# Mutating a minibinder against a Crp-type protein

The target is an HTH crp-type domain-containing protein from a Pelagibacteraceae bacterium.

Target sequence: MKHPSCRTSIVTKNNHKCAQCSVRLIAFCGILDDSDILQLEAISKDKNIPKGKNVFLQGDEVRTFYNIKQGSVKIYKLSHDGRKQIVGFLYPGDFLGMSDQDLYAYNAEALEDTKLCQFNKTVLENFFLKFPMVESKILNLVNHELAAAQDQIFLLGKYSAKERLLQFFLNISNQREKLGWGGNPIRLSMPRSDIANYLGLTIETVSRTLSELKQDQIIKMIGTHDIFLNNKDQIPQYLT

The starting binder has 75 residues and two helices: SSYLLIQLKGIRAMLQRQLRYNQARAARKDISKKDLKETQALIKRQRELIPEAERLIPMEKKKIPEMEAQMKANQ

Predicted complex (target, then binder):
């Protein structure tokens, strides 16, 4: 979920959570002015999830929504044979826990030590509905997100392994730019097996494709987890 | 991709709940004229956005099997 950014300000609440929130500018709370954000802060709680632990499990009752402040999360379903199917990766600023049912439809697991803002579902929903001005701002966000979803669906298509991996890197790069961390190099917080699972490739194909991209000087490996995108602005020409 | 489908369904459900809440609010006997006008404006916007989410959901669902089939063919 992509949001207008949060803004840190000096306000009467001792300048704690929102004054130090690195993701306010890109999270959903970025649509709220300084007075509204204080009311949101009052109904939030911090939560830390260690690497490898679940934020929530598929099938649990939806009682809590989350916003990621630091770290990263993978979203997955278990197939009939118990194998994981990765359906997404979420980063700081992303909203987590929405479902169209009373139960979580997917598992959420921390890829690294992760810090979250958590909100009671009923309390947060009432906050959005209680103040028409806040509700109007949420609808503006929804309108923007539906337009972005249309663009993303349009980009879905018949990609080769090379194209899928490059698009994956571009998505991470763009998210890092929104966070102010620089879009190049990118850092991969997940193992290659998760990337392979997410993209519908074997681990061997991911490794071979990475070698091809390196040989073609499209990417450069930096240390263990970082990839530099050579001539990033020209990478879209490979996605045809 | 599949997470986008989760988001779209969640947005639709949220908008539907908000619409029901605002319809009830607009029907209250004690609602002020200002609040009624604001609530009716929200109802209109919600009624415009719900069909957009509903349109996008099947488009995203259709793409998942096509992508999976193409991914297997390219391995």
């Amino acid at each position: 979920m992509k949001h207008p950014s949060c803004r840190t300000s000096i306000v009467t609440k001792n300048n704690h959570k929102c004054a130090q929130c690195s993701v306010r500018l890109i999270a959903f709370c970025g649509i709220l002015d300084d007075s509204d954000i204080l009311q949101l802060e009052a109904i939030s709680k911090d939560k830390n999830i260690p690497k490898g632990k679940n934020v929530f499990l598929q099938g649990d009752e939806v009682r809590t929504f989350y916003n990621i402040k630091q770290g990263s999360v993978k979203i997955y379903k278990l197939s009939h044979d118990g194998r994981k199917q990765i359906v997404g990766f979420l980063y700081p600023g992303d909203f987590l826990g929405m479902s169209d049912q009373d139960l979580y439809a997917y598992n959420a697991e921390a890829l690294e030590d992760t810090k979250l803002c958590q909100f009671n579902k009923t309390v947060l929903e009432n906050f959005f509905l209680k103040f028409p001005m806040v509700e109007s701002k949420i609808l503006n966000l929804v309108n923007h997100e539906l337009a972005a979803a249309q663009d993303q669906i349009f980009l879905l298509g018949k990609y080769s392994a090379k194209e899928r991996l490059l698009q994956f890197f571009l998505n991470i790069s763009n998210q890092r730019e929104k966070l102010g961390w620089g879009g190049n190099p990118i850092r991969l917080s997940m193992p290659r097996s998760d990337i392979a699972n997410y993209l519908g490739l074997t681990i061997e194909t991911v490794s071979r494709t990475l070698s091809e991209l390196k040989q073609d000087q499209i990417i450069k490996m930096i240390g263990t987890h970082d990839i530099f995108l050579n001539n990033k602005d020209q990478i879209p020409q490979y996605l045809t | 991709s599949s997470y986008l489908l989760i988001q779209l369904k969640g947005i639709r459900a949220m908008l539907q709940r908000q619409l029901r809440y605002n319809q009830a609010r607009a029907a209250r006997k004690d609602i002020s004229k200002k609040d009624l006008k604001e609530t009716q404006a929200l109802i209109k916007r919600q009624r415009e956005l719900i069909p957009e989410a509903e349109r996008l959901i099947p488009m995203e669902k259709k793409k998942i099997p096509e992508m999976e089939a193409q991914m297997k063919a390219n391995q």

The site runs along the target's helices from about K121 to F154 and takes in strand residues such as I75, V87 and F95, with nearby loops. All structures and changes in binding here come from computation, not experiment. Each round mutates the parent, the best design so far.

## Round 1: Q7K

What does Q7K, in helix 1, do to binding?

Result: Predicted binding is stronger, and this design becomes the parent. Q7 has no steady target contact, whereas K7 forms a salt bridge with target E145. That new charge pair probably explains the gain.

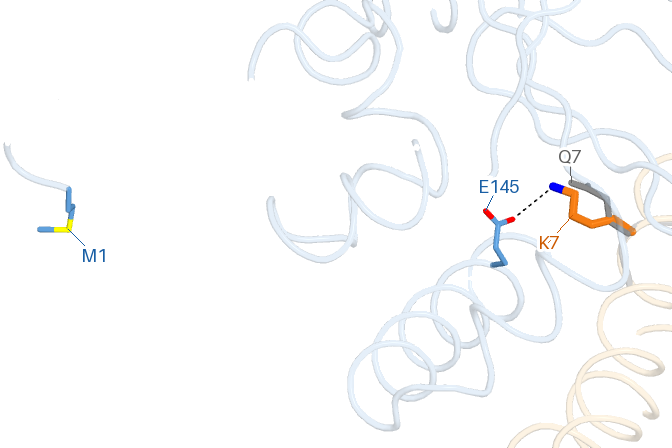
Q7K near target M1 and E145, with the old side chain gray, the new one orange and target residues blue. Only one of the repeated predictions is pictured each time, with dashes for its possible hydrogen bonds; some don't hold up in repeat predictions, and the text doesn't count them.

## Round 2: L4M + K9Q + I11M + A53P

How does L4M + K9Q + I11M + A53P fare?

Result: It scores below the parent and is dropped. In helix 1, M4 keeps target A149 and Q152 but loses I153, Q9 still meets target D100, and M11 adds target E145 to L146. P53 stays against target L146, but binder L49 and L56 leave it. Proline may distort helix 2, though no mutation is isolated.

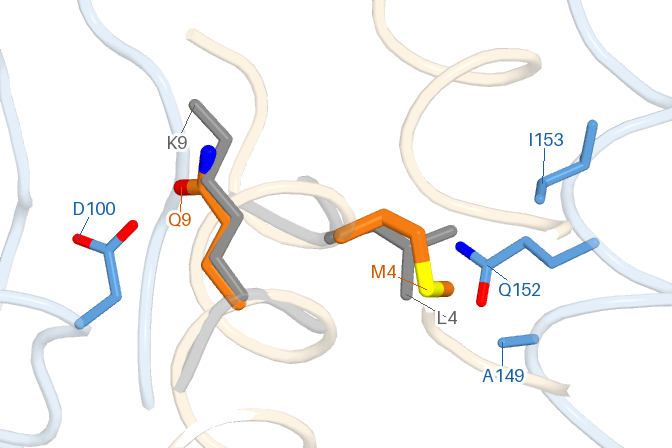
L4M and K9Q with target D100, A149, Q152 and I153.

## Round 3: M14F + Y21K + E52T + A73K

What follows from M14F + Y21K + E52T + A73K?

Result: The design is predicted to bind more strongly, so all four are carried forward. In helix 1, M14 lies against target M98, while F14 reaches E125, F128 and I138, plausibly filling a largely hydrophobic patch. K21 retains target L129. In helix 2, T52 rests on target L146, which E52 only grazed, and position 73 stays free. The credit cannot be divided.

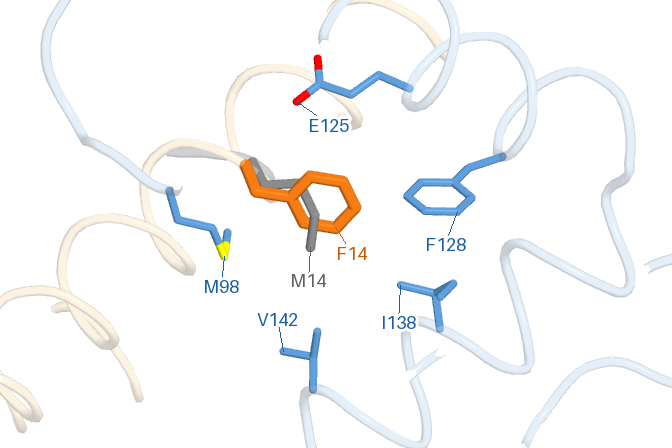
M14F with target M98, E125, F128, I138 and V142.

## Round 4: S2Y + L56F + M71L

How does S2Y + L56F + M71L compare with the parent?

Result: It scores far below, and the parent stays. Y2 adds target Q85 to V87, but in helix 2, binder F56 loses target L146 and L71 leaves target G200. Binder Y3 and R55 also lose hydrogen bonds, to the target's F95 backbone and Q150 respectively. The ring may fit poorly where leucine sat.

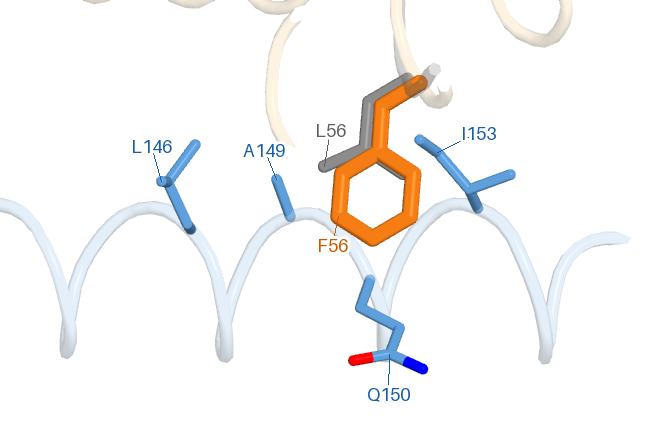
L56F with target L146, A149, Q150 and I153.

## Round 5: Q18L

What happens with Q18L, in helix 1?

Result: Predicted binding weakens, so Q18 stays. Glutamine hydrogen-bonds to the backbone of target E125 and lies against L129; leucine contacts F128 and E135 instead. Binder R12 also loses its salt bridge with target D100. The new packing apparently cannot replace an amide's hydrogen bond.

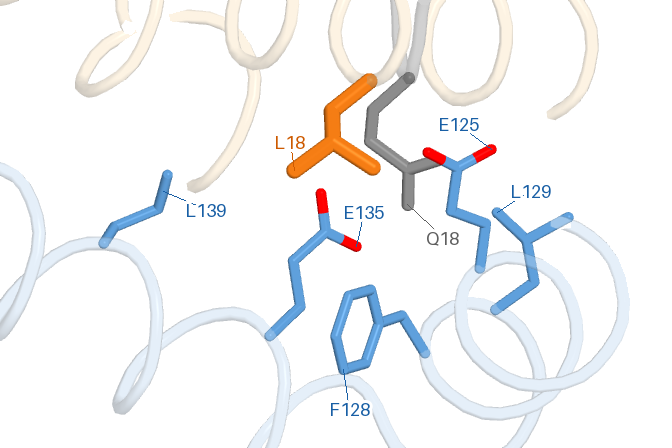
Q18L with target E125, F128, L129, E135 and L139.

## Round 6: Y3V + N22H + R25M

What does Y3V + N22H + R25M do along helix 1?

Result: Predicted binding is much weaker, and the set is discarded. Y3 sits against target I75 and L90 and hydrogen-bonds to the backbones of V87 and F95; the small V3 merely touches V87. H22 preserves a hydrogen bond to target E135, but M25 loses arginine's bond to the target L129 backbone. Either loss could matter.

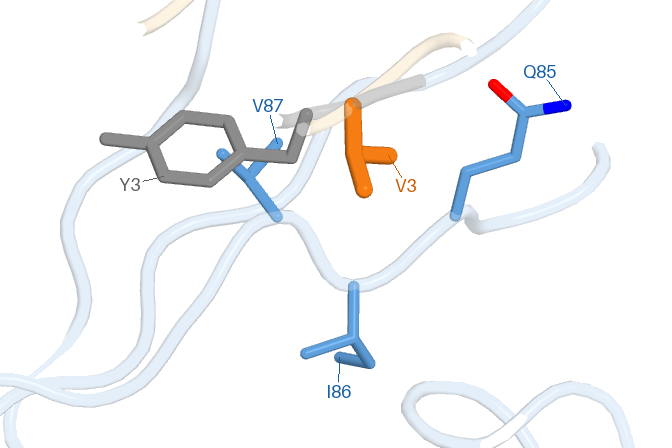
Y3V, with the old binder laid onto the new pose, beside target Q85, I86 and V87.

## Round 7: E54K

What is the effect of E54K, in helix 2?

Result: The design scores about level with the parent, which is kept. Neither side chain makes steady contact with the target, probably why reversing the charge matters so little.

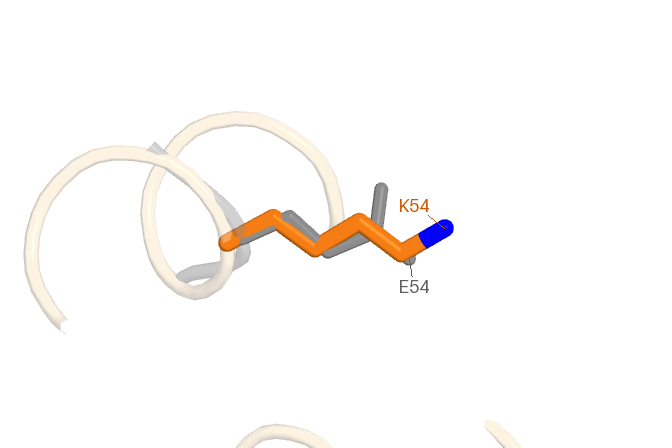
E54K, with no target residue close enough to draw.

## Round 8: I6W + N22Y + L42R + M71T

Where does I6W + N22Y + L42R + M71T rank?

Result: It scores far below the parent and is set aside. In helix 1, W6 adds target F56 and A105 to Y106, and Y22 keeps the hydrogen bond to target E135. In helix 2, R42 forms a salt bridge with target E135, and T71 hydrogen-bonds to target R164. Yet binder Y3 loses its bond to target F95, and binder F14 leaves target E125. Added bulk may be displacing helix 1.

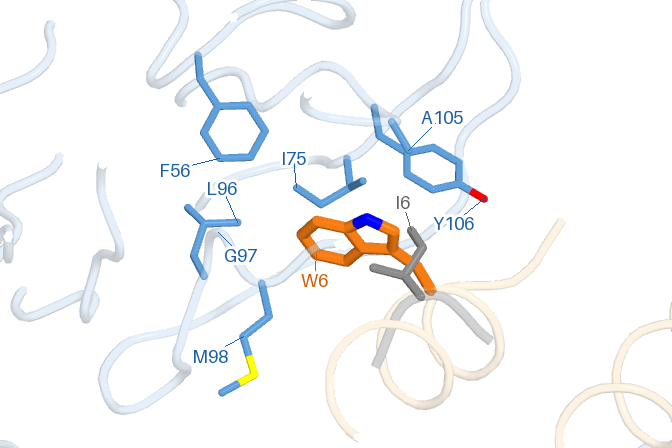
I6W with target F56, I75, L96, G97, M98, A105 and Y106.

## Round 9: K7Q + K21Y + T52E

What comes of K7Q + K21Y + T52E, which restores three starting residues?

Result: Predicted binding is weaker, so the parent stands. Q7 gives up the salt bridge with target E145, Y21 still meets target L129, and E52 only brushes target L146 and Q150. Round 1 suggests that the lost salt bridge is at least partly responsible.

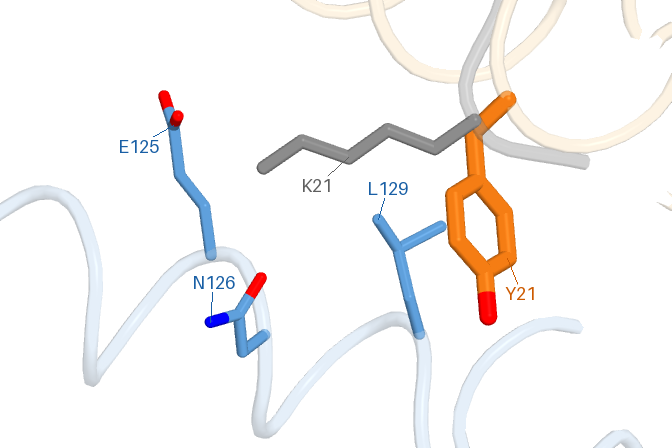
K21Y with target E125, N126 and L129.

## Round 10: K7R + I11E + E38D

How does binding respond to K7R + I11E + E38D?

Result: It is predicted to be far weaker, and none is kept. The binder cannot be placed reliably, so new contacts are unknown. In the parent, K7 pairs with target E145, I11 lies on target L146, and E38 in helix 2 skims target P132. Burying a carboxylate against L146, near the acidic E145, is a plausible cause.

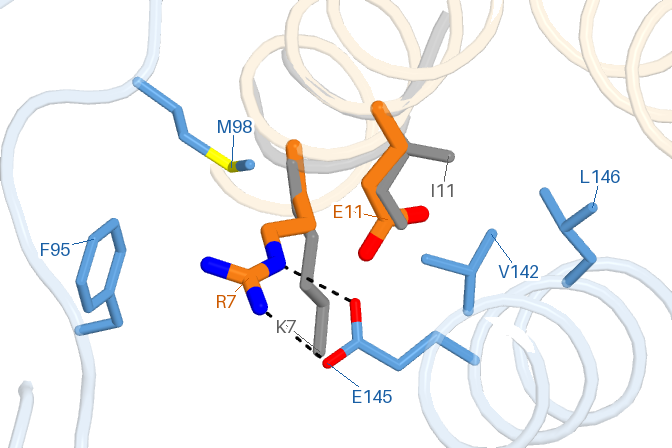
I11E and K7R with target F95, M98, V142, E145 and L146.

## Round 11: L8I + R17K + Q18I + E38D

How does L8I + R17K + Q18I + E38D turn out?

Result: The parent stays, as this design scores far below it. I8 settles against target A149, which L8 only grazed. K17, like arginine, pairs with target E125 close to the positive K121, and D38 still skims target P132. I18 loses both the target E125 backbone bond and L129, echoing round 5, although the other mutations may contribute.

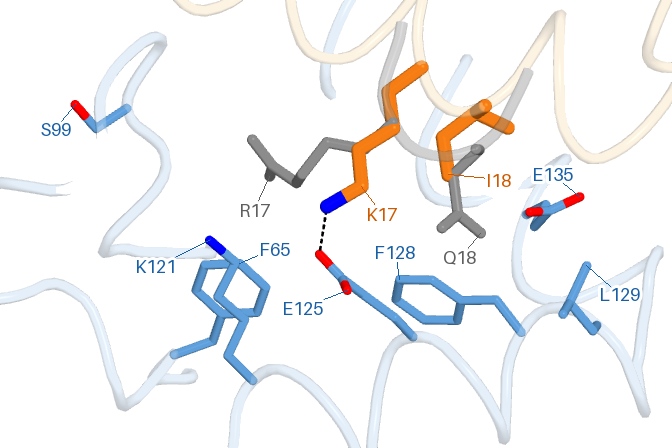
R17K and Q18I with target F65, S99, K121, E125, F128, L129 and E135.

## Round 12: S1R + F14Y + R25H + M71W

What does S1R + F14Y + R25H + M71W change?

Result: Predicted binding is far weaker, and the parent is retained. At the binder's tip, R1 brings positive charge near target R164. Y14 keeps target I138 but trades E125 and F128 for M98, perhaps to accommodate its hydroxyl. H25 loses the bond to the target L129 backbone. W71 adds target L201, T202 and a bond to the G200 backbone, apparently without compensating.

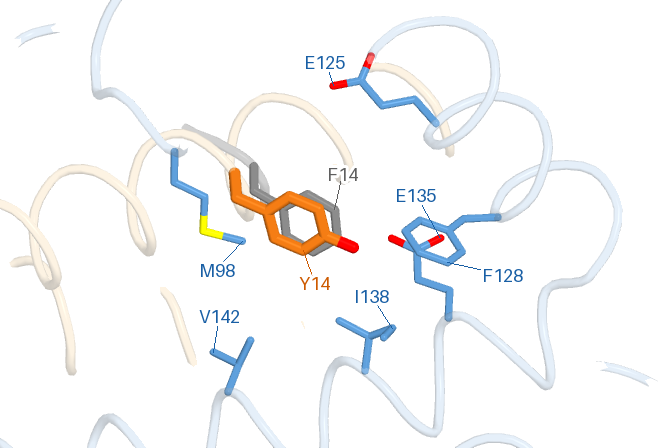
F14Y with target M98, E125, F128, E135, I138 and V142.

## Round 13: E38H

How does E38H, in helix 2, perform?

Result: It scores below the parent, so E38 stays. H38 rests on target P132, which glutamate scarcely reached, but the distant binder Y3 loses target L90 and its bonds to the V87 and F95 backbones. The whole binder may shift; the local contact does not explain the decline.

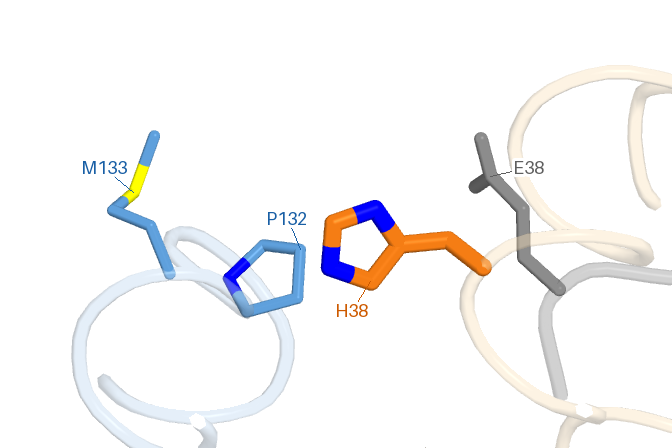
E38H with target P132 and M133.

## Round 14: N74M

What about N74M, at the end of helix 2?

Result: Predicted binding is essentially unchanged, and the mutation is not adopted. N74 has no steady partner, and M74 only brushes target A161 and R164, probably too lightly to matter.

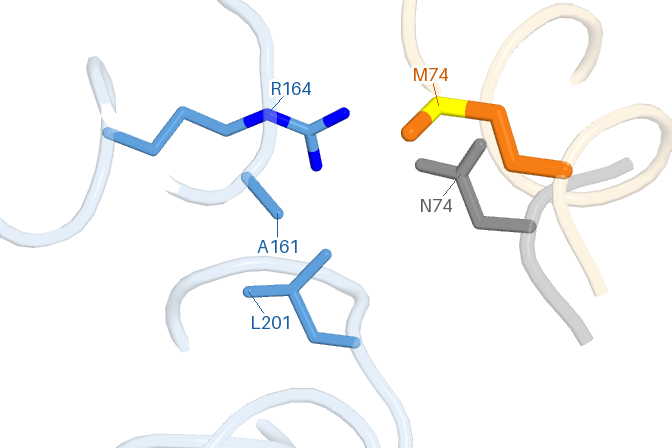
N74M with target A161, R164 and L201.

## Round 15: Q18W + Q46D + L49Q

Where does Q18W + Q46D + L49Q leave the design?

Result: It scores far below the parent and is dropped. No trustworthy bound arrangement emerges, so only the old contacts can be read. Q18 bonds to the target E125 backbone; in helix 2, Q46 bonds to target E135 and touches L139, while L49 lies on target N143 and L146. Tryptophan may crowd the site, aspartate may repel E135, and glutamine may suit L146 poorly.

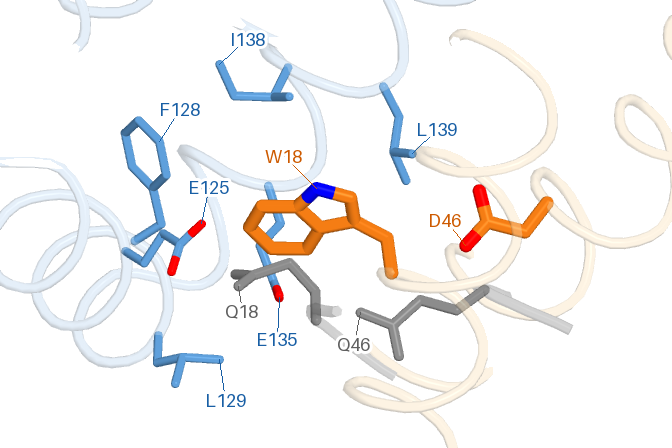
Q18W and Q46D with target E125, F128, L129, E135, I138 and L139.

## Round 16: R28K + P51A + P65K

What is the outcome of R28K + P51A + P65K?

Result: Predicted binding is stronger, and all three are kept. None of these positions contacts the target steadily, before or after. Elsewhere, binder I11 gains target M98 and binder L49 gains target V142. Position 28 is in a loop, but 51 and 65 are in helix 2, so removing their prolines may steady that helix. This remains an inference.

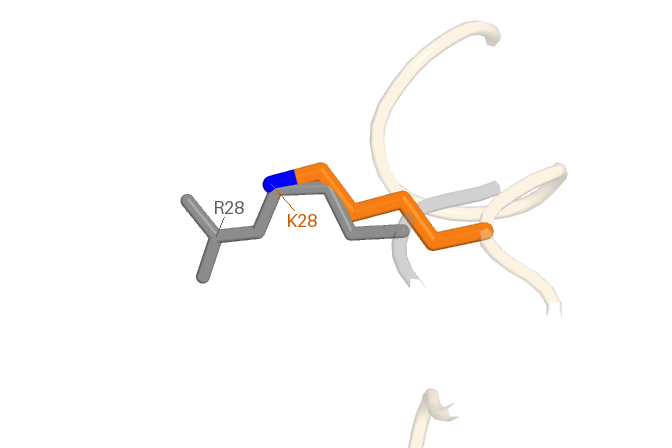
R28K, with no target residue close enough to draw.

## The final design

The best design carries Q7K + M14F + Y21K + R28K + P51A + E52T + P65K + A73K. It scores far above the start, and its interface is predicted with confidence.

Final sequence: SSYLLIKLKGIRAFLQRQLRKNQARAAKKDISKKDLKETQALIKRQRELIATAERLIPMEKKKIKEMEAQMKKNQ

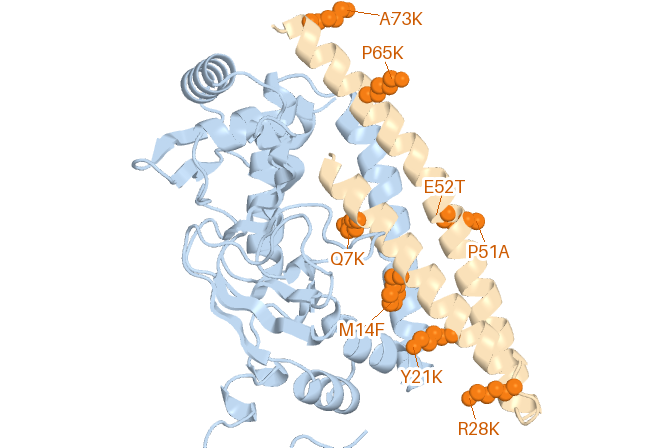
The final complex, with the target pale blue, the binder pale orange and side chains that differ from the start as orange spheres.

## What this target wants from a binder

The predictions favor nonpolar side chains along the target's helices: binder F14 against target F128 and I138, and binder I11, L49 and L56 around target L146. At one end, binder Y3 supplies a ring for target I75 and L90 and hydrogen bonds to the strand backbone.

Polar partners complete the modelled interface. Single mutations support lysine at binder position 7 for target E145 and glutamine at 18 for the target E125 backbone. Binder R17, N22 and R25 engage target E125 and E135, while binder R45 and R55 hydrogen-bond to target S136, N140 and Q150.

The predictions disfavor hydrophobic replacements for binder Q18 and changes that loosen binder Y3. More tentatively, since these mutations came in groups, they argue against acids at binder positions 11 and 46, a small residue at 3, larger rings at 6, 14 and 56, and prolines within helix 2.